# Reading a minibinder's interface with NusB, swap by swap

NusB is a transcription antitermination protein, here from Gammaproteobacteria. The site in question spans several helices, along with loops and short stretches of strand.

The target's sequence is: MPSGGWLIGIPLNTLIFYFGFRLRRIRTITPMAKSPRGKRTETRRATLQALYQWQITKQDPKDIKFPEAWEFLPMDGNYFRELLREIPNCIAQLDTQLAPILDRPMNQINPVERAILWIGAYELIFRPDIPRRVAINEAVELAKTFGAEQSHKYINGVLDKMAINESIPHRT

The 74-residue minibinder starts as: MSENFSFSLRDRRGREYRIELRDGLAEVDDPDSDLEVTRVDPDRYYGTLRTDDGVFWFFLSRDRVHVFHFPLDQ

Modelled complex:
Amino acid sequence: MPSGGWLIGIPLNTLIFYFGFRLRRIRTITPMAKSPRGKRTETRRATLQALYQWQITKQDPKDIKFPEAWEFLPMDGNYFRELLREIPNCIAQLDTQLAPILDRPMNQINPVERAILWIGAYELIFRPDIPRRVAINEAVELAKTFGAEQSHKYINGVLDKMAINESIPHRT
Amino acid sequence: MSENFSFSLRDRRGREYRIELRDGLAEVDDPDSDLEVTRVDPDRYYGTLRTDDGVFWFFLSRDRVHVFHFPLDQ
Repeated sequence: MPSGGWLIGIPLNTLIFYFGFRLRRIRTITPMAKSPRGKRTETRRATLQALYQWQITKQDPKDIKFPEAWEFLPMDGNYFRELLREIPNCIAQLDTQLAPILDRPMNQINPVERAILWIGAYELIFRPDIPRRVAINEAVELAKTFGAEQSHKYINGVLDKMAINESIPHRT
Repeated sequence: MSENFSFSLRDRRGREYRIELRDGLAEVDDPDSDLEVTRVDPDRYYGTLRTDDGVFWFFLSRDRVHVFHFPLDQ
């Protein structure tokens, strides 16, 4: 594929005219998905916010006030309550399992990436009913949305290694 | 049927991003940012704006906007 400027790959913001016109990004608004998968995706996003805020403020995630607009997010309420209760309670175990496969100490991982790793690790260790590819893919999507540039590759590599380590007893 | 909505997001450096929702389209006055918007119903939207300073996760209802901001690195 030729790089840059080929017509088919031009994003919607190409509606920008060169002379005298203000540059803008234009996107199509997407209708809300109401599928069970969509519900868990939004639940993980809300959990990420709660865990991020916990790290910054030390406020128990269950006590964080959420906007009324979240009442209309297609969330799995039981799963949300589980994640907010269980992830903080097992942080020491999650950190123990993550630390040997990270490229730096856990406390040097930025708070957004650390929260994503906690969610992914929790699902891999404690939710065997969630397919490992789903847990990893959902964490990668969180990183694409909320993480720094390229963080999704790091998240993918870490959780991929964790999934292999968790399966070692089955191989023996 | 739905009205046009306009609001601004402001990063830690004071830079403003004006967002407009109109006719099924979302626009931001920064072509280098990445905007995603989901419609819940005619009066309620949520979305993300990825900028070089961080990611905004915003919630718009008829009478208010609520915003979370994830800084790039702390």

All structures and binding outcomes here come from a model, not from measurement. Each candidate is made from the working design, the best so far, and compared with it.

## 1. What does Phe70→Leu do?

The candidate performs about the same in silico. On the binder's seventh strand, Phe70 rests against the target's Gln49, Tyr52, Val112 and Phe146. Leucine keeps all but Gln49, suggesting that a smaller hydrophobic side chain can serve this patch. The working design keeps phenylalanine.

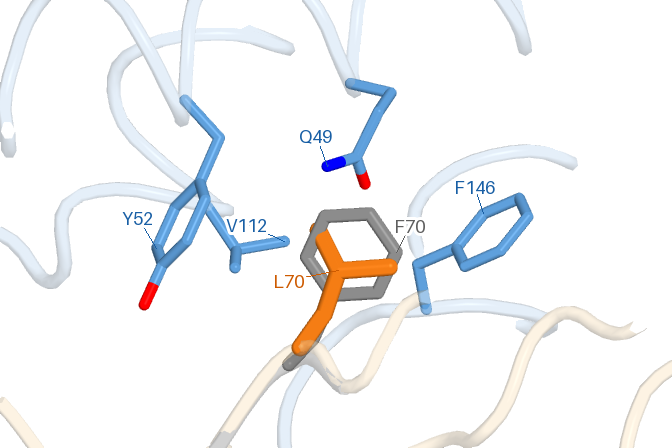
Phe70→Leu, with the old side chain in gray, the new in orange, and the target's Gln49, Tyr52, Val112 and Phe146 in blue. Throughout, dashed lines are the polar contacts of just the one model drawn; the text counts only contacts that most of the models share.

## 2. How does Arg39→His fare?

No real change is expected, so arginine stays. This fourth-strand residue forms backbone hydrogen bonds with the target's Thr30 and Met32, and histidine makes the same ones. Side-chain identity probably matters less when the main chain does the work.

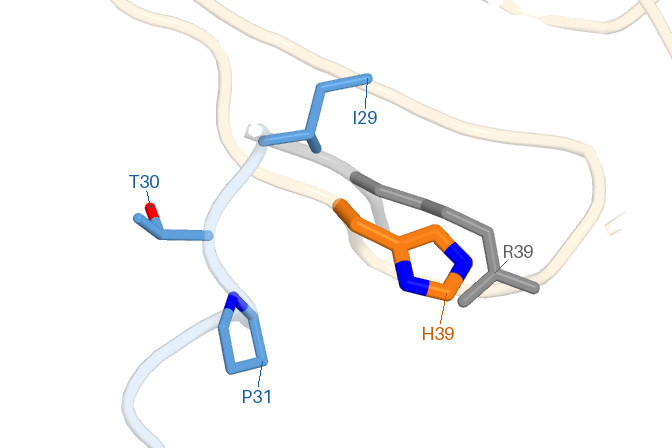
Arg39→His beside the target's Ile29, Thr30 and Pro31.

## 3. What comes of Phe59→Ile?

It ties in silico and is not kept. Both residues, on the sixth strand, nestle against the target's Ala69, Trp70 and Leu73, so the ring seems dispensable. Elsewhere, binder Glu36 gains salt bridges and Leu35 loses a backbone hydrogen bond, with no net benefit.

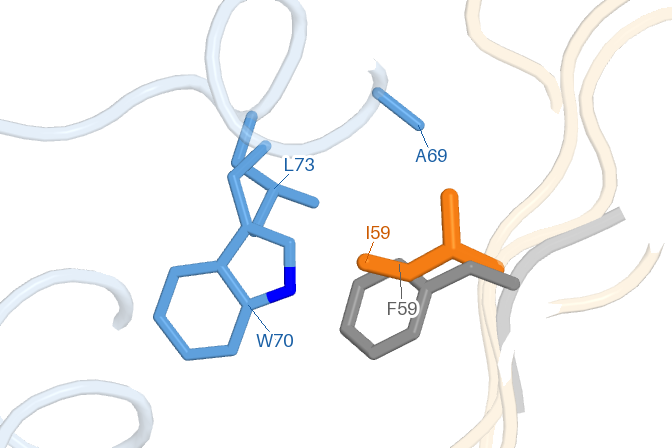
Phe59→Ile with the target's Ala69, Trp70 and Leu73.

## 4. Does Glu36→Gln make a difference?

Little difference is predicted, and glutamate remains. On the fourth strand, Glu36 only grazes the target's Arg27, while glutamine finds no lasting partner. In this pose, the charge apparently contributes little.

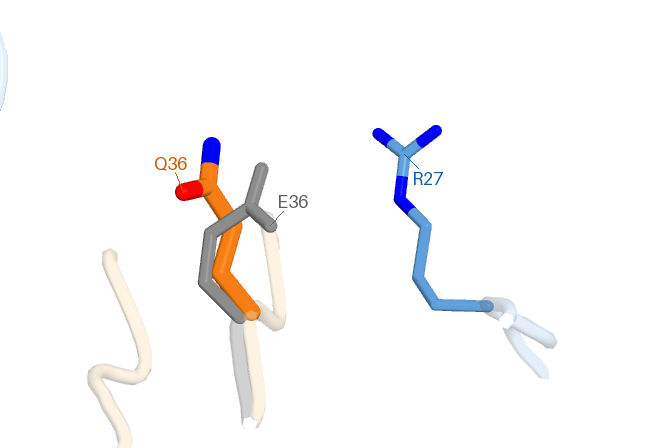
Glu36→Gln near the target's Arg27.

## 5. What happens with Gly24→Phe?

This candidate underperforms badly in silico and is dropped. Gly24 sits in a loop, its backbone hydrogen-bonded to that of the target's Ile29. Phenylalanine meets the target's Phe19 instead, and the pose shifts, pulling binder Leu21 and Ala26 off Ile29 and breaking Ala26's backbone bond to the target's Arg27. The loop probably needs glycine's small size or flexibility.

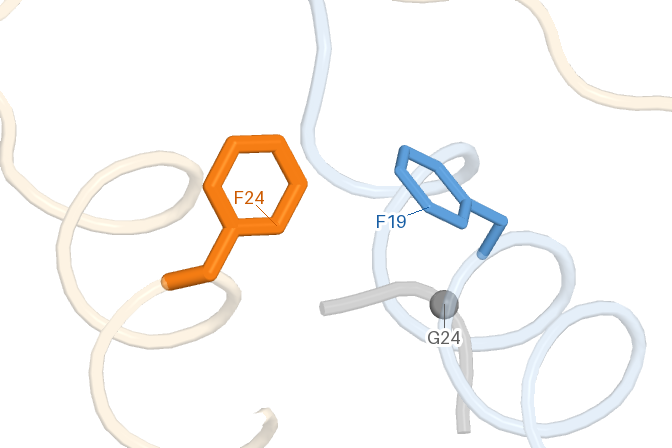
Gly24→Phe and the target's Phe19, with the old binder laid onto the new pose.

## 6. Where does Asp73→Ser lead?

Predicted performance holds level, leaving the working design unchanged. Either residue merely brushes the target's Asn110 from the binder's tail, so there seems little to lose.

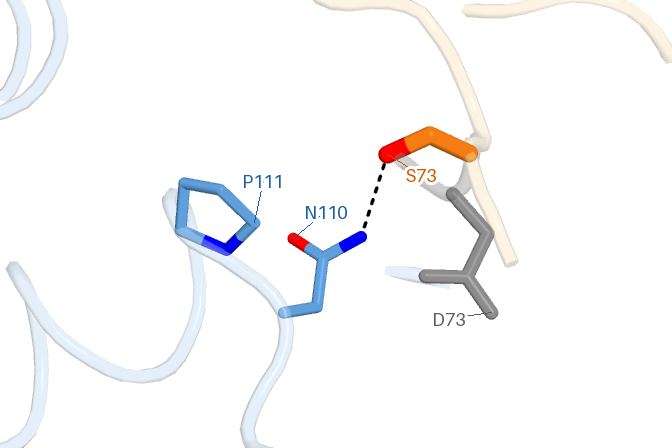
Asp73→Ser by the target's Asn110 and Pro111.

## 7. What does Phe70→Arg do?

The swap is expected to hurt severely and is discarded. Where phenylalanine covers the target's Tyr52, Val112 and Phe146, arginine leaves the model unable to place the binder reliably. Since leucine is tolerated, the likely problem is a long, charged side chain in a hydrophobic patch.

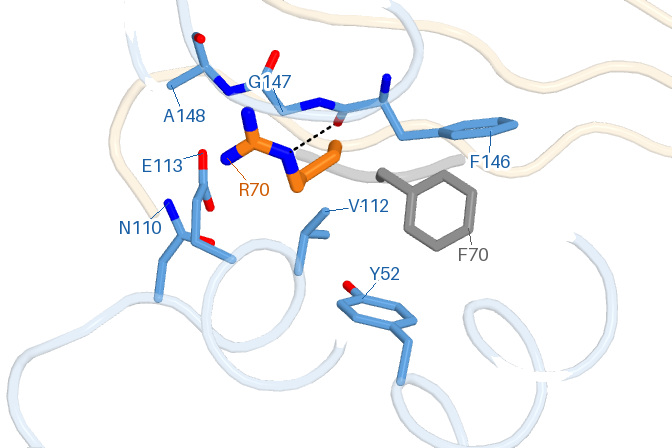
Phe70→Arg among target residues including Tyr52, Val112 and Phe146.

## 8. How does Tyr46→Arg compare?

It underperforms in silico, so tyrosine stays. From the fifth strand, Tyr46 hydrogen-bonds to the target's Glu42 and lies against both it and Leu73. Arginine forms a salt bridge with Glu42 and touches Met32, but gives up Leu73 and approaches the target's Arg45. Lost packing and charge repulsion plausibly outweigh the new bridge.

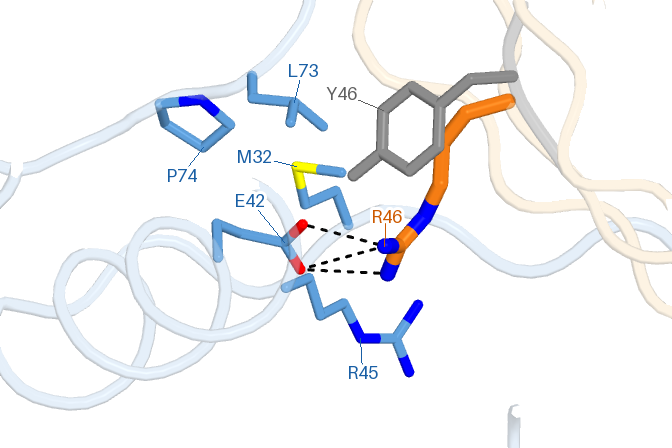
Arg and Tyr in the Tyr46→Arg swap, with the target's Met32, Glu42, Arg45 and Leu73.

## 9. What follows from Glu20→Val?

The two designs are about even in silico, and the swap is set aside. Glu20, on the second strand, hardly reaches the target's Arg24, and valine makes no consistent contact. The position looks peripheral.

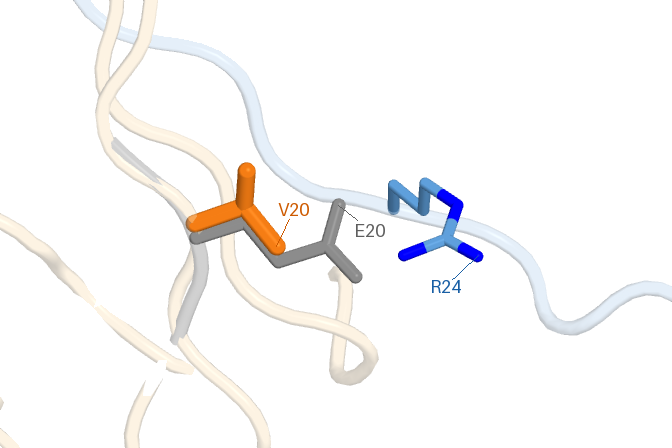
Glu20→Val near the target's Arg24.

## 10. What is the effect of Arg44→Glu?

This swap is expected to hurt and is not adopted. Both side chains lean on the target's Phe72 from the fifth strand, so the contacts do not explain the decline. One possibility is that an aromatic ring suits a positive neighbor better than a negative one.

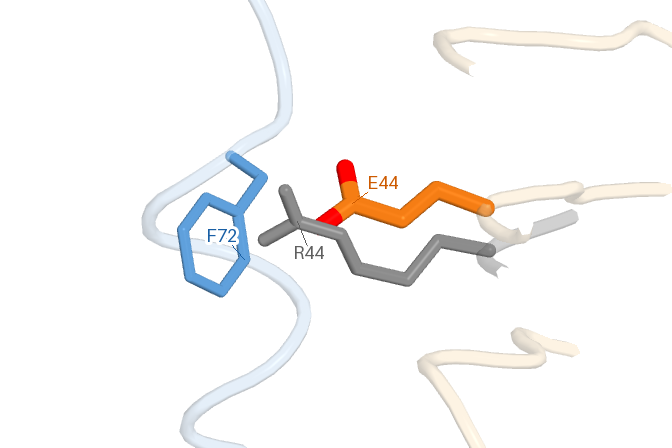
Arg44→Glu against the target's Phe72.

## 11. How does Ala26→Glu turn out?

The candidate underperforms in silico and is rejected. On the third strand, Ala26 pairs its backbone with the target's Arg27 and tucks against Ile29. Glutamate only skims Ile29 and Met32, and the pose shifts, costing binder Leu21, Gly24 and Leu25 their contacts. A larger, charged group probably cannot fit this snug, nonpolar spot.

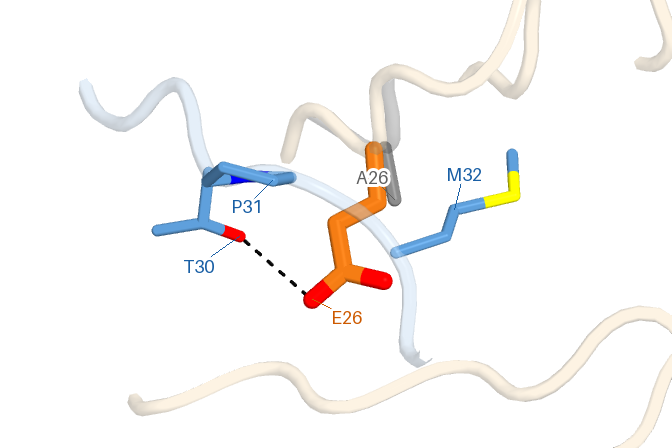
Ala26→Glu near the target's Thr30, Pro31 and Met32, with the old binder laid onto the new pose.

## 12. What about Thr48→Lys?

The model expects it to hurt a great deal, so threonine is retained. Thr48, on the fifth strand, touches the target's Thr145 and Phe146, whereas lysine keeps only Thr145. A compact, uncharged residue likely fits better beside that ring.

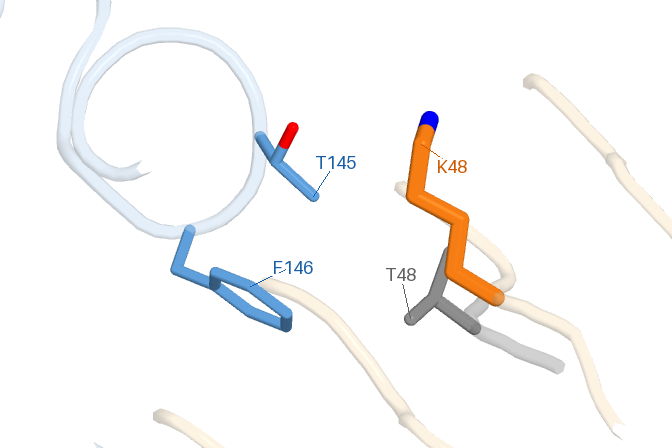
Thr48→Lys with the target's Thr145 and Phe146.

## 13. What does Pro31→Glu do?

This candidate outperforms in silico and becomes the working design. Like proline, glutamate at this loop position touches the target's Leu23 and makes a backbone hydrogen bond to Arg25, but it adds a main-chain bond with Leu23. Proline lacks a backbone NH and restricts loop shape, so removing it may matter more than adding charge.

Elsewhere, binder Glu16 gains a bond to the target's Arg22, and binder Glu36 and Thr38 engage Arg37, while Leu35 loses its bond to the target's Arg27.

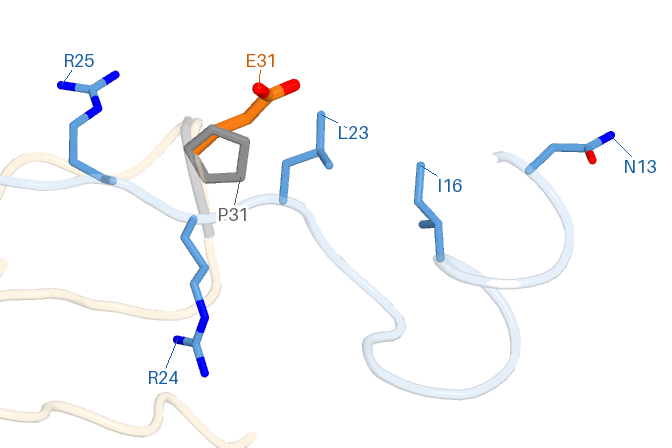
Pro31→Glu with target residues including Leu23, Arg24 and Arg25.

## 14. How does Trp57→Ala fare?

It underperforms the new working design in silico and goes no further. From the sixth strand, tryptophan spans the target's Arg45, Ala46, Gln49, Trp70, Leu73 and Phe146. Alanine only just reaches Gln49 and Phe146, probably leaving a hollow where the large ring sat.

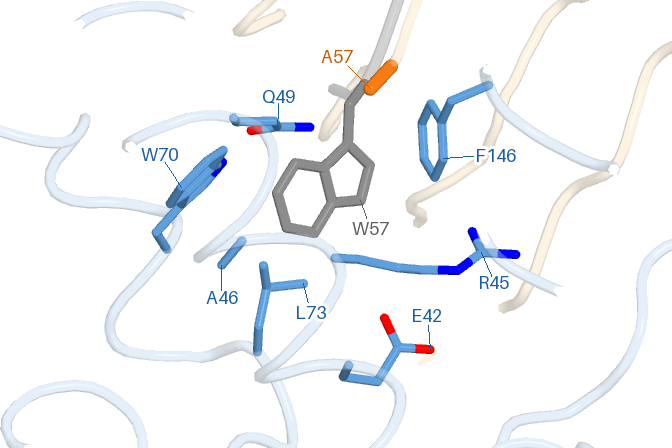
Trp57→Ala among target residues including Arg45, Gln49, Trp70, Leu73 and Phe146.

## 15. What comes of Leu72→Phe?

The swap is expected to help and joins Glu31 in the working design. In the binder's tail, leucine touches only the target's Ala148. Phenylalanine covers Gly147 too and adds a backbone hydrogen bond to Asn110. Its flat ring may settle well over these small loop residues, although binder Tyr46 loses its packing against the target's Glu42.

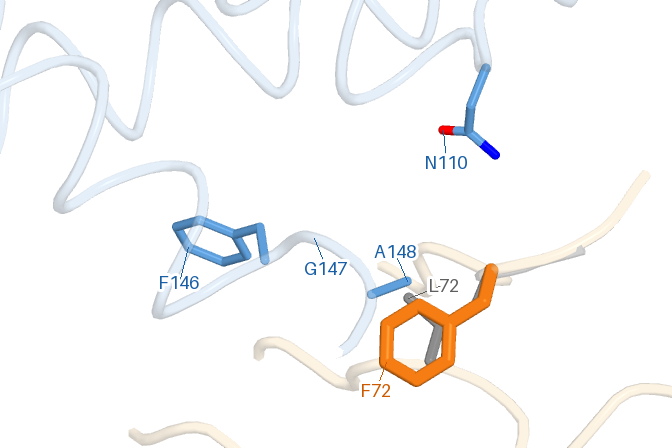
Leu72→Phe with the target's Asn110, Phe146, Gly147 and Ala148.

## 16. What happens with Phe59→Tyr?

The candidate underperforms by a wide margin in silico and is abandoned. Phe59 now sits against the target's Ala69, Phe72 and Leu73, but tyrosine ends up at Tyr52 and Ile56 in a different pose. Isoleucine was tolerated earlier, so the added hydroxyl may be too polar, or reach too far, for the original patch.

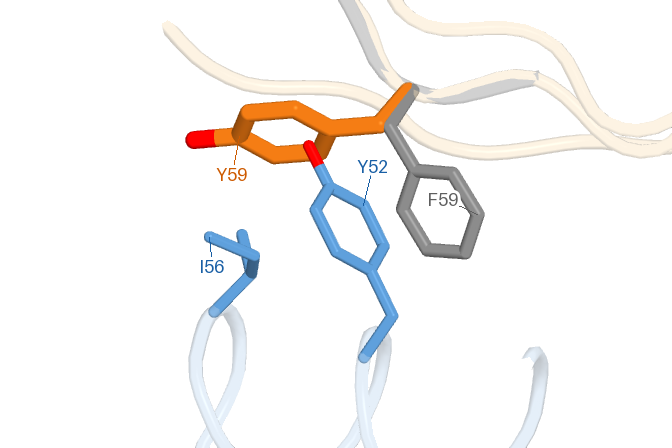
Phe59→Tyr and the target's Tyr52 and Ile56, with the old binder laid onto the new pose.

## 17. Where does Glu27→Tyr lead?

It is expected to hurt sharply, and glutamate stays. On the third strand, Glu27 lies against the target's Arg24 and Ile26, forming a salt bridge with the arginine. Tyrosine holds no stable contact, and binder Asp34, Thr38 and Tyr46 lose polar links too. The charge pair may help anchor this strand.

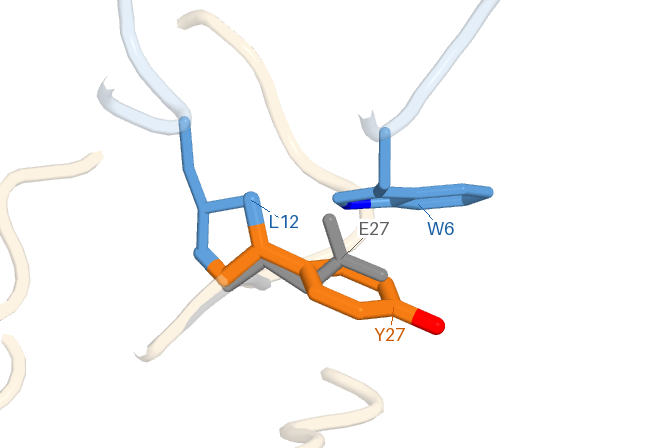
Glu27→Tyr and the target's Trp6 and Leu12, with the old binder laid onto the new pose.

## 18. What is the effect of Tyr45→Phe?

This candidate underperforms heavily in silico and is not kept. Tyr45, on the fifth strand, rests on the target's Ile29, and with phenylalanine no reliable pose emerges. That contact does not explain why a hydroxyl should matter so much; perhaps it supports the binder's own fold.

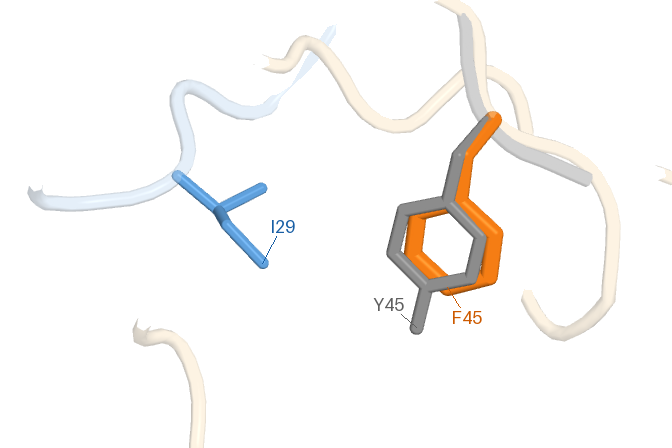
Tyr45→Phe by the target's Ile29, with the variant laid onto the earlier design's pose.

## The design that comes out on top

The best design carries Pro31→Glu/Leu72→Phe. It far outperforms the start in silico, and its interface is predicted with confidence.

Its sequence is: MSENFSFSLRDRRGREYRIELRDGLAEVDDEDSDLEVTRVDPDRYYGTLRTDDGVFWFFLSRDRVHVFHFPFDQ

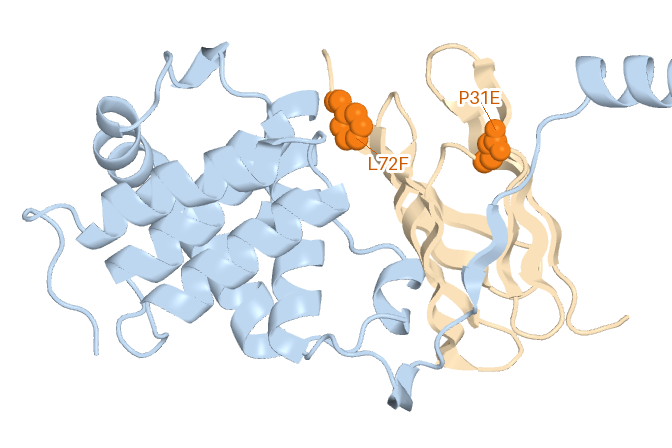
The final complex, with the target in pale blue, the binder in pale orange, and the changed side chains as orange spheres.

## What NusB wants from a binder

Along the target's Leu23 to Met32 stretch, the predictions favor close backbone pairing. That means keeping the binder's Gly24 and Ala26 small, Glu27 opposite the target's Arg24, and Tyr45 against its Ile29, with glutamate preferred over proline at binder position 31.

On the helices, they favor broad, mostly nonpolar coverage: the binder's large Trp57, aromatic Tyr46, compact Thr48, and hydrophobic residues at 59 and 70, where isoleucine and leucine respectively also serve. Arginine beats glutamate at binder position 44, and phenylalanine beats leucine at 72. Positions 20, 36, 39 and 73 each tolerate the swap tried.

The predictions argue against bulk in the strand pairing, positive charge at binder positions 46, 48 and 70, and hollowing out position 57. Even one hydroxyl deserves care, since adding it at 59 or removing it at 45 is expected to hurt greatly.